# Substitutions in a minibinder against a Bacteroides clostripain-related peptidase

The target is a clostripain-related cysteine peptidase from Bacteroides, and the sequence used here may cover just one domain.

Target sequence: MMKSRLFLLLWMCCSVLLTACENEDPIPEPPVAGSRTVLAYLAADHRGTLNNLSSLALLDLEEMRLGMAKVNNSSNMRLLVYIDTDSSPRLIELKNEGGKLQETTVKTYENRNSVGVAETLEVFNDVFKNSEYRAESYGLIYWSHGDGWIPNPLPSTRWVGQDTGSGTHYMNIEDLVTILSADAVPHFDFVLFDACFMQSIEVAYALRNFTDYYIGSPTEIPGPGARYDVLVPALFSDGEVALKVAAAYYEPYKKIYNGGSGISNTNWTGGVSVCALQSSVLESLASITKQVLSENVDTN

The site centres on a target strand, S273 to Q278. Around it lie a helix bearing L243, A246, A247 and Y250, a second helix bearing L285, I288, T289, V292 and L293, and the segments Q199 to E202 and P218 to E220.

The starting binder has 69 residues: PPVAFYTNHPKDLSHLKDVEFDDDFEYSDDEIVFKDSDSFLFAMTFGDYYLFVKKDKNGKIQPKPKKIR

Here is the predicted structure of the unmutated complex.
């Protein structure tokens, strides 16, 4: 009896210690109340006559600096910028500390296909696996422009984004789903596609479980995309954030609109259309759209 | 939460070819804006179509397809 209980006690002590060691998974600290982390993903490595796409992305980064300097950092607000131009890709942290903009180059990457799944996931993991960037709220901006390369309004549901830096590469909708399904990628309060023709029911429906709001354009957009000196304060606003983001995208172009010919011109005075869509409507919308189209246009 | 569709100018909607706006919209010479939280207007693409979406008086979603090509 005593030897048996002693063996059981020693075995239970060893089991408890081993079980405790095996069950010591790190428990993340709660995020700071009111905190937000936004990732802006700028896949802008274009060459040839589109060298201005890299220039537009660098202009947008400068606008992001100006905009982030206006954000009150009482609640741990961070803008992470991945930018891939014709130079080495990098991840940059922007935050306002003590009324001053702080910029940190978090990581520099070797040349890569920034619209590849593995390459995109590496960047997303560098942001969302980092406990320093944990927040109550998350936003995503996906930025990719091909100046003069805007598909005739039948968007391919198999691709978004384009990288021509090391050959022509595309990211399709399945690639986006794979990336956003990854374990470390949070649910987003909003996703903005700063890209042409991304306000597509096929894309928005596919992404509906990864974001509360889907923001983009059903048309071509001006080459500069959003004015980020105006947009960034909206990204970190409270209340109806997605509506404020859409308004901040629209208002600068409204101000310079002059009824210009075509969808865009060299001064970008032809206007923009932008929509903020709540993901919760997408089940009903997709169902009713299929019904309406089968009744009215089934020969197409 | 509200959904918004913003455009620069009602007279120049070439981005949204062949659009005719119904009585359910409030608009001016400068813009068309979603005005009512129980009604929404937004535009999306689906295949060969622009879809202009609103709610009717009963709250039912009403997509109005317009061929792009």
């Amino acid at each position: 009896m005593m030897k048996s209980r002693l063996f059981l006690l020693l075995w239970m002590c060893c089991s408890v210690l081993l079980t405790a060691c095996e069950n010591e998974d790190p428990i993340p600290e709660p995020p700071v109340a009111g905190s937000r982390t936004v990732l802006a993903y700028l896949a802008a490595d274009h060459r040839g006559t589109l060298n201005n796409l890299s220039s537009l992305a660098l202009l947008d980064l400068e606008e992001m600096r100006l905009g982030m300097a206006k954000v009150n950092n009482s609640s741990n607000m961070r803008l992470l910028v991945y930018i891939d131009t014709d130079s080495s890709p990098r991840l940059i942290e922007l935050k306002n500390e003590g009324g001053k903009l702080q910029e940190t180059t978090v990581k520099t990457y070797e040349n890569r296909n920034s619209v590849g799944v593995a390459e995109t996931l590496e960047v997303f993991n560098d942001v969302f696996k980092n406990s320093e960037y944990r927040a109550e709220s998350y936003g995503l901006i996906y930025w990719s422009h091909g100046d003069g390369w805007i598909p005739n309004p039948l968007p391919s549901t198999r691709w978004v984004g384009q990288d021509t830096g090391s050959g022509t590469h595309y990211m399709n909708i399945e690639d986006l789903v794979t990336i956003l399904s990854a374990d470390a990628v949070p649910h987003f309060d909003f996703v903005l596609f700063d890209a042409c023709f991304m306000q597509s029911i096929e894309v928005a429906y596919a992404l509906r479980n990864f974001t509360d709001y889907y923001i983009g354009s059903p048309t071509e957009i001006p080459g500069p995309g959003a004015r980020y000196d105006v947009l960034v304060p909206a990204l970190f606003s409270d209340g109806e954030v997605a509506l404020k983001v859409a308004a901040a995208y629209y208002e600068p172009y409204k101000k310079i609109y002059n009824g210009g010919s075509g969808i865009s011109n060299t001064n970008w005075t032809g206007g923009v259309s932008v929509c903020a869509l709540q993901s919760s409507v997408l089940e009903s919308l997709a169902s009713i759209t299929k019904q309406v189209l089968s009744e009215n246009v089934d020969t197409n | 939460p509200p959904v918004a569709f913003y455009t620069n100018h009602p007279k120049d909607l070439s981005h949204l070819k062949d659009v005719e706006f119904d009585d359910d919209f409030e608009y001016s010479d400068d813009e068309i804006v979603f005005k009512d939280s129980d009604s929404f207007l937004f535009a999306m693409t689906f295949g060969d179509y622009y879809l202009f979406v609103k709610k009717d008086k009963n709250g039912k979603i009403q997509p109005k397809p317009k061929k792009i090509r």

Its first strand pairs with the target strand through backbone hydrogen bonds, while its third strand lies against target Q199 to E202. Every structure and outcome described here is a computational prediction, with no experimental measurement behind it. Each trial makes one substitution in the reference, the best design so far.

## Trial 1: M44F

Binder M44, in the third strand, rests against target Q199, S200, I201 and L277. With phenylalanine there, the design is predicted to bind more weakly, and M44 stays. The variant has no reliable pose, but a rigid ring may fit poorly where a flexible chain can adapt.

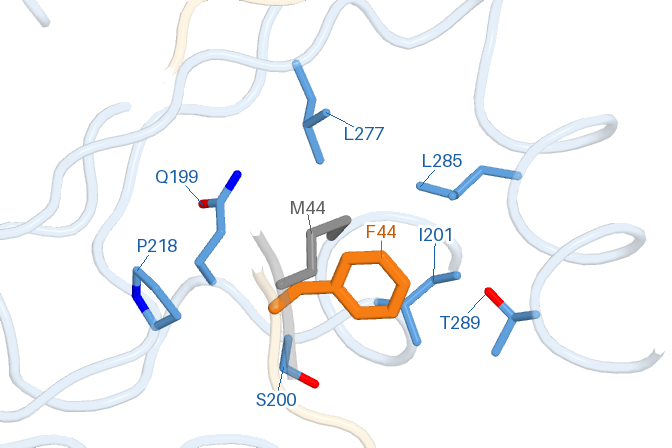
M44F is shown with the old side chain in gray, the new one in orange, and target residues including Q199, S200, I201 and L277 in blue. Only one of the repeated predictions is pictured each time, with dashes for its possible hydrogen bonds; the text follows the consensus of the predictions, so the two can differ.

## Trial 2: V53L

Binder V53, in the fourth strand, contacts target L285. Leucine leaves predicted affinity about the same and is not adopted. It only grazes target I288 and V292, so its extra carbon seems to add little useful packing.

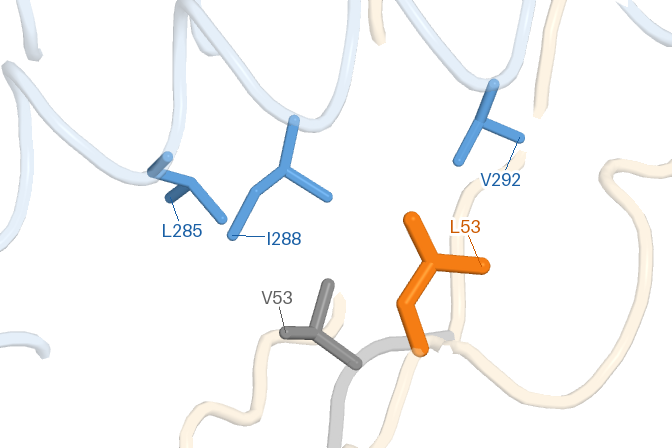
V53L is shown beside target L285, I288 and V292.

## Trial 3: F5R

In the first strand, binder F5 lies over target S273 and C275. The arginine variant scores about level with the reference, which keeps F5.

R5 makes only light contact with target V274 and C275. Binder E31 loses its hydrogen bond to target Y250 and its salt bridge to K254, while binder T45 and P63 gain contacts with target S200 and T289, respectively. These gains and losses may offset each other.

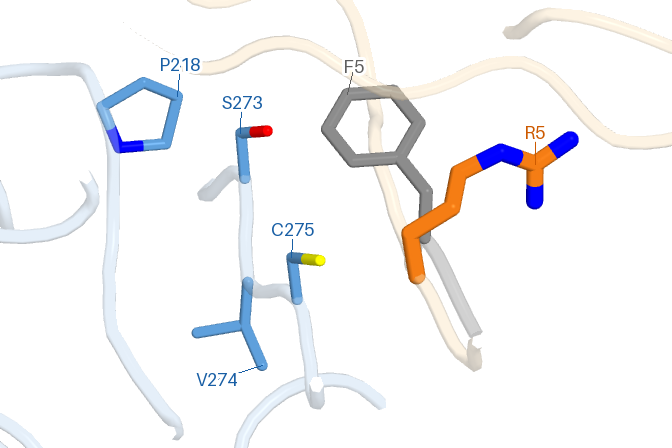
F5R appears with target P218, S273, V274 and C275.

## Trial 4: H15F

H15 sits in the binder's first helix and has no persistent contact with the target. Phenylalanine makes little difference to predicted binding, and the reference stands. F15 also fails to engage the target. Elsewhere, binder P10 meets target V272, binder P63 meets target V292, and binder F5 leaves target S273.

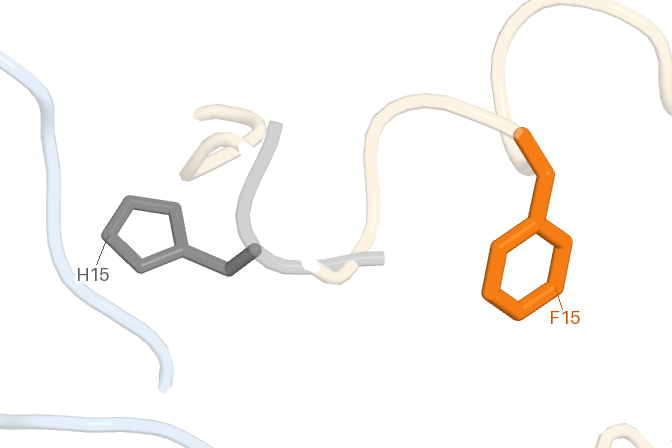
H15F is shown with the old binder overlaid on the new pose and no target residue near enough to draw.

## Trial 5: M44E

Glutamate puts a charge where binder M44 touches target Q199, S200, I201 and L277. The modelled interaction is about as strong as before, so methionine remains.

The pose shifts, however, and E44 just brushes target S200 and I201. Binder T45 loses its backbone hydrogen bonds to target Q199 and I201, and binder N8 leaves target G271. Other contacts may compensate: binder H9 and D12 hydrogen bond to target E220 and S273, respectively, and binder F5 reaches target V274.

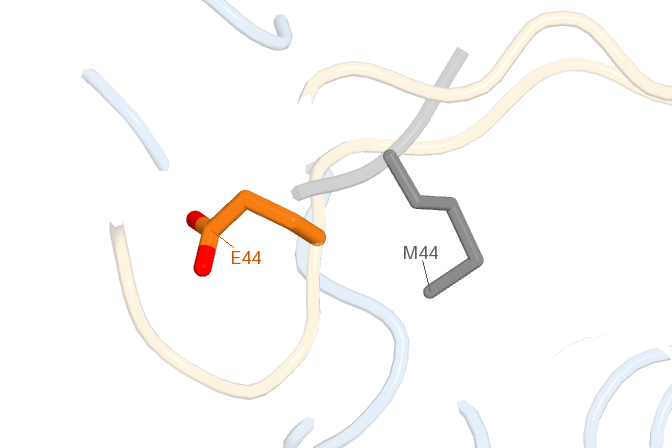
M44E is shown with the old binder superimposed on the new pose, with no target residue in drawing range.

## Trial 6: F5K

Lysine replaces the binder F5 ring that covers target S273 and C275. Predicted affinity falls, and F5 is kept. No dependable pose emerges. Because arginine is tolerated, positive charge alone is an unlikely cause; its flat guanidinium group may stand in for a ring better than lysine's amine does.

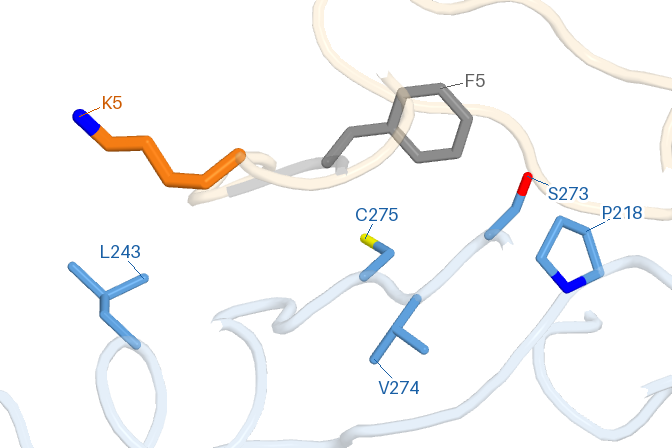
F5K is drawn among target residues including S273, V274 and C275.

## Trial 7: D48Y

Binder D48 lies in the loop after the third strand, without a stable target contact. Tyrosine scores about the same and is not carried forward. Y48 finds no lasting partner either. Binder H9 gains packing with target T219 and hydrogen bonds to E220 and the V272 backbone, while binder N8 loses target G271, with no evident net benefit.

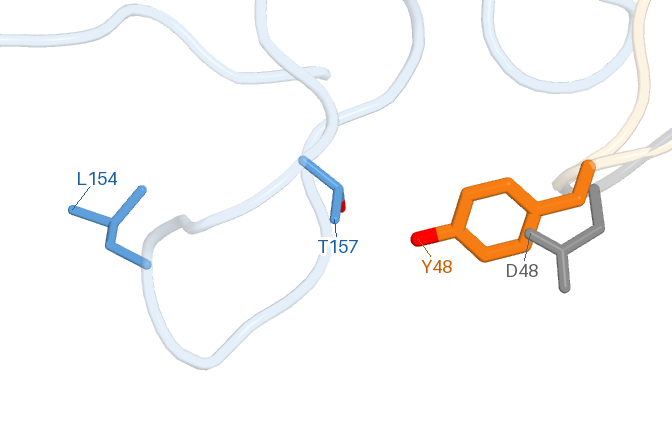
D48Y is shown with target L154 and T157.

## Trial 8: T45Y

Binder T45, in the third strand, forms backbone hydrogen bonds with target Q199 and I201 and sits against P218. Tyrosine is predicted to weaken binding greatly, so threonine stays. The variant cannot be placed with confidence. Plausibly, the bulky ring keeps the strand too far from the target for its backbone to pair.

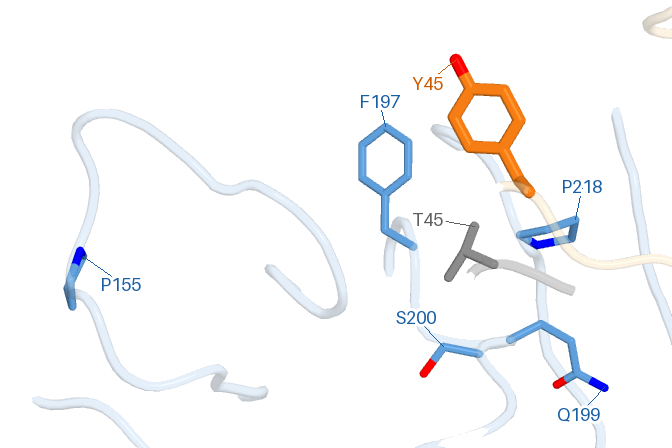
T45Y appears among target residues including F197, Q199, S200 and P218.

## Trial 9: H15G

Glycine removes the side chain of binder H15, the helix residue with no regular target partner. This design is predicted to bind more tightly and becomes the reference. G15 makes no sustained contact either, so the contacts do not explain the gain. Glycine's backbone freedom, which histidine and phenylalanine lack, might help the binder settle.

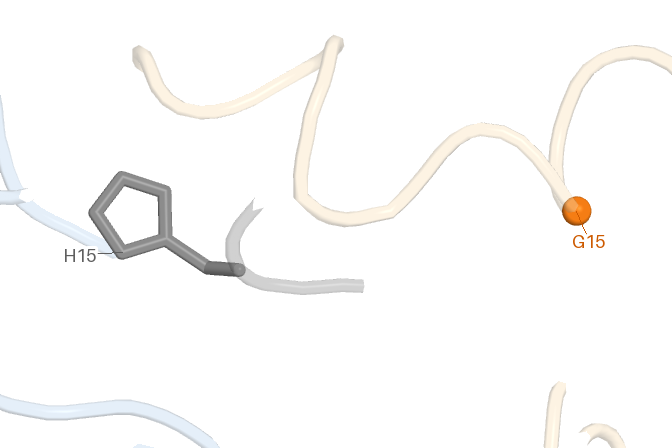
H15G is shown with the old binder laid over the new pose and no target residue close enough to include.

## Trial 10: M44F

With G15 in place, phenylalanine again replaces binder M44, which still contacts target Q199, S200, I201 and L277. The variant scores far below the reference and is dropped. Once more there is no trustworthy pose. A loss in both backgrounds supports the inference that this space accommodates a ring poorly.

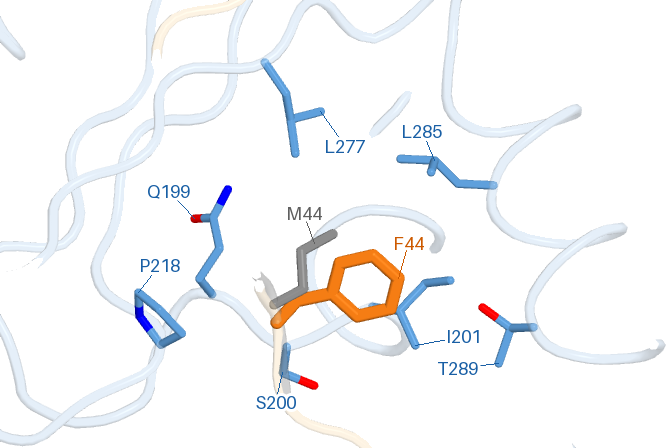
M44F is shown with nearby target residues including Q199, S200, I201 and L277.

## Trial 11: T45Q

Glutamine lengthens binder T45, which touches target P218 and pairs with the backbone of Q199 and I201. Predicted affinity holds roughly steady, and the reference is unchanged. Q45 preserves those interactions, adds packing with target F197 and S200, and hydrogen bonds to the P218 backbone. The cost of ordering a flexible polar chain may cancel these additions.

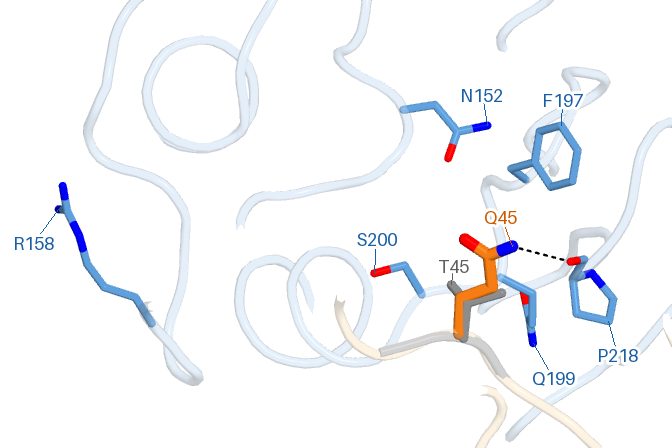
T45Q is drawn with target residues including F197, Q199, S200 and P218.

## Trial 12: T45N

Asparagine offers a shorter amide in place of binder T45, beside target Q199, I201 and P218. The modelled interaction gets much weaker, and T45 is retained.

N45 keeps the backbone pairing, contacts target S200 and P218 and, like glutamine, hydrogen bonds to the P218 backbone. Binder G47, however, loses its backbone hydrogen bond to target E202. The shorter amide may strain the adjoining loop, though the contacts hardly account for so large a drop.

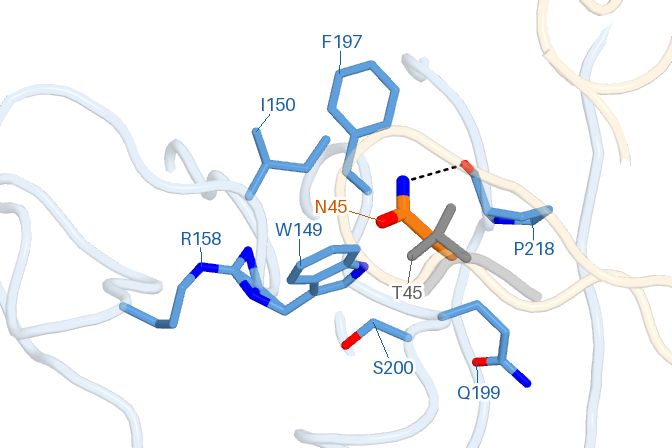
T45N is shown among target residues including R158, F197, Q199, S200 and P218.

## Trial 13: P63V

In the reference, P63 of the binder's fifth strand leans on target I288 and T289. Valine is predicted to strengthen binding and joins G15 in the new reference. V63 contacts only target I288, so the benefit may lie within the binder: valine suits a strand and restores the backbone NH that proline lacks.

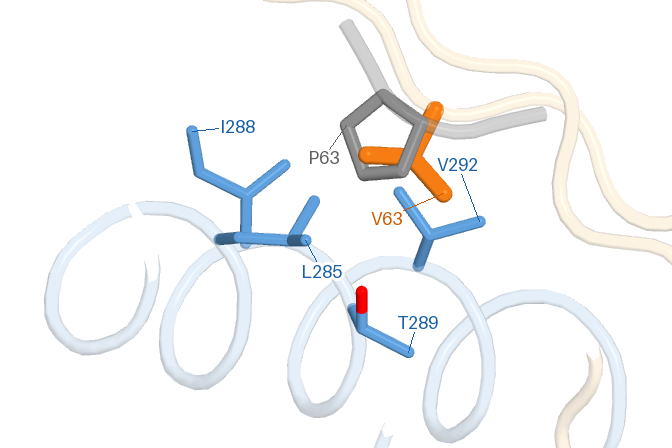
P63V appears beside target L285, I288, T289 and V292.

## Trial 14: D12L

Binder D12, in the first helix, rests on target T219. With leucine, predicted affinity rises, and the substitution is carried forward. L12 still touches target T219, while binder T7 gains a hydrogen bond to the target V272 backbone and binder H9 packs against target E220. Leucine is probably easier to bury, and removing a negative charge near E220 may also help.

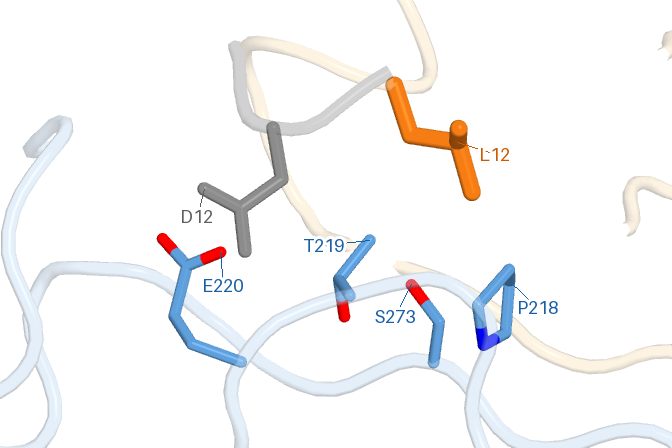
D12L is shown with target P218, T219, E220 and S273.

## Trial 15: H9N

Binder H9, in the loop after the first strand, contacts target T219 and E220 and hydrogen bonds to the latter. Asparagine scores about even with the reference, so histidine stays. N9 keeps only the T219 contact, which suggests that the bond to E220 is dispensable.

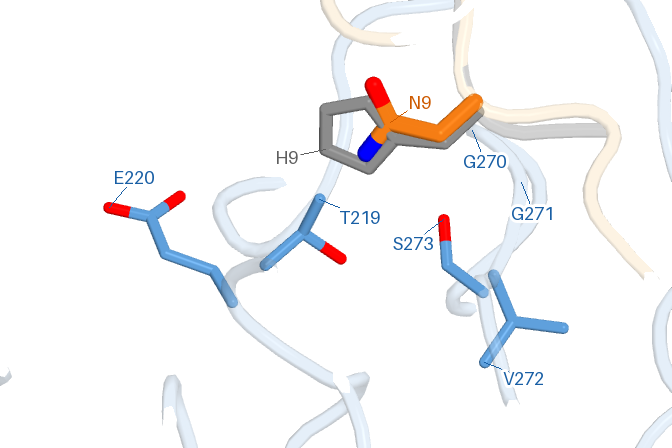
H9N is drawn with target residues including T219, E220 and V272.

## The final design and what the target wants

The best design carries D12L, H15G and P63V. It is predicted to bind far more tightly than the start, and its interface is modelled with confidence.

Final sequence: PPVAFYTNHPKLLSGLKDVEFDDDFEYSDDEIVFKDSDSFLFAMTFGDYYLFVKKDKNGKIQVKPKKIR

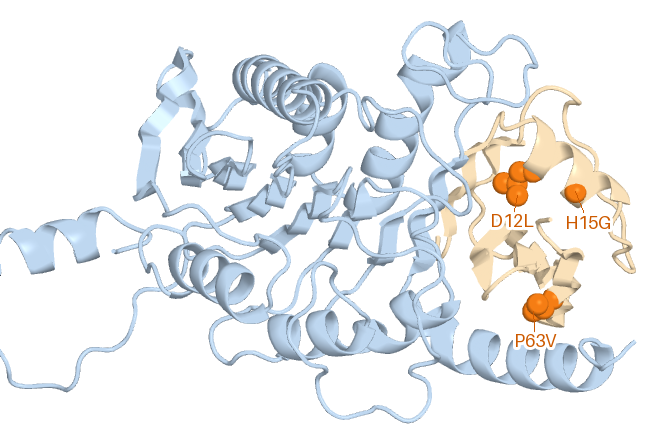
The final complex shows the target in pale blue, the binder in pale orange, and D12L, H15G and P63V as orange spheres.

The predictions favor a binder anchored by backbone pairing in two places: binder A4, Y6 and N8 with target A276, V274 and V272, and binder T45 with target Q199 and I201. Largely hydrophobic packing surrounds these anchors. Binder Y6 covers the target's A246 to Y250 helix surface, while binder F42, F46, L51, V53, I61, V63 and P65 line its L285 to L293 helix. Most of these positions are not varied, so their roles rest on the modelled structure alone.

Among the binder positions tested, the predictions favor leucine at 12, glycine at 15 and strand-forming valine at 63. They support keeping aromatic F5, flexible M44 and compact T45, with arginine, glutamate and glutamine, respectively, tolerated, although E44 shifts the pose. They argue against lysine at 5, phenylalanine at 44, and tyrosine or asparagine at 45.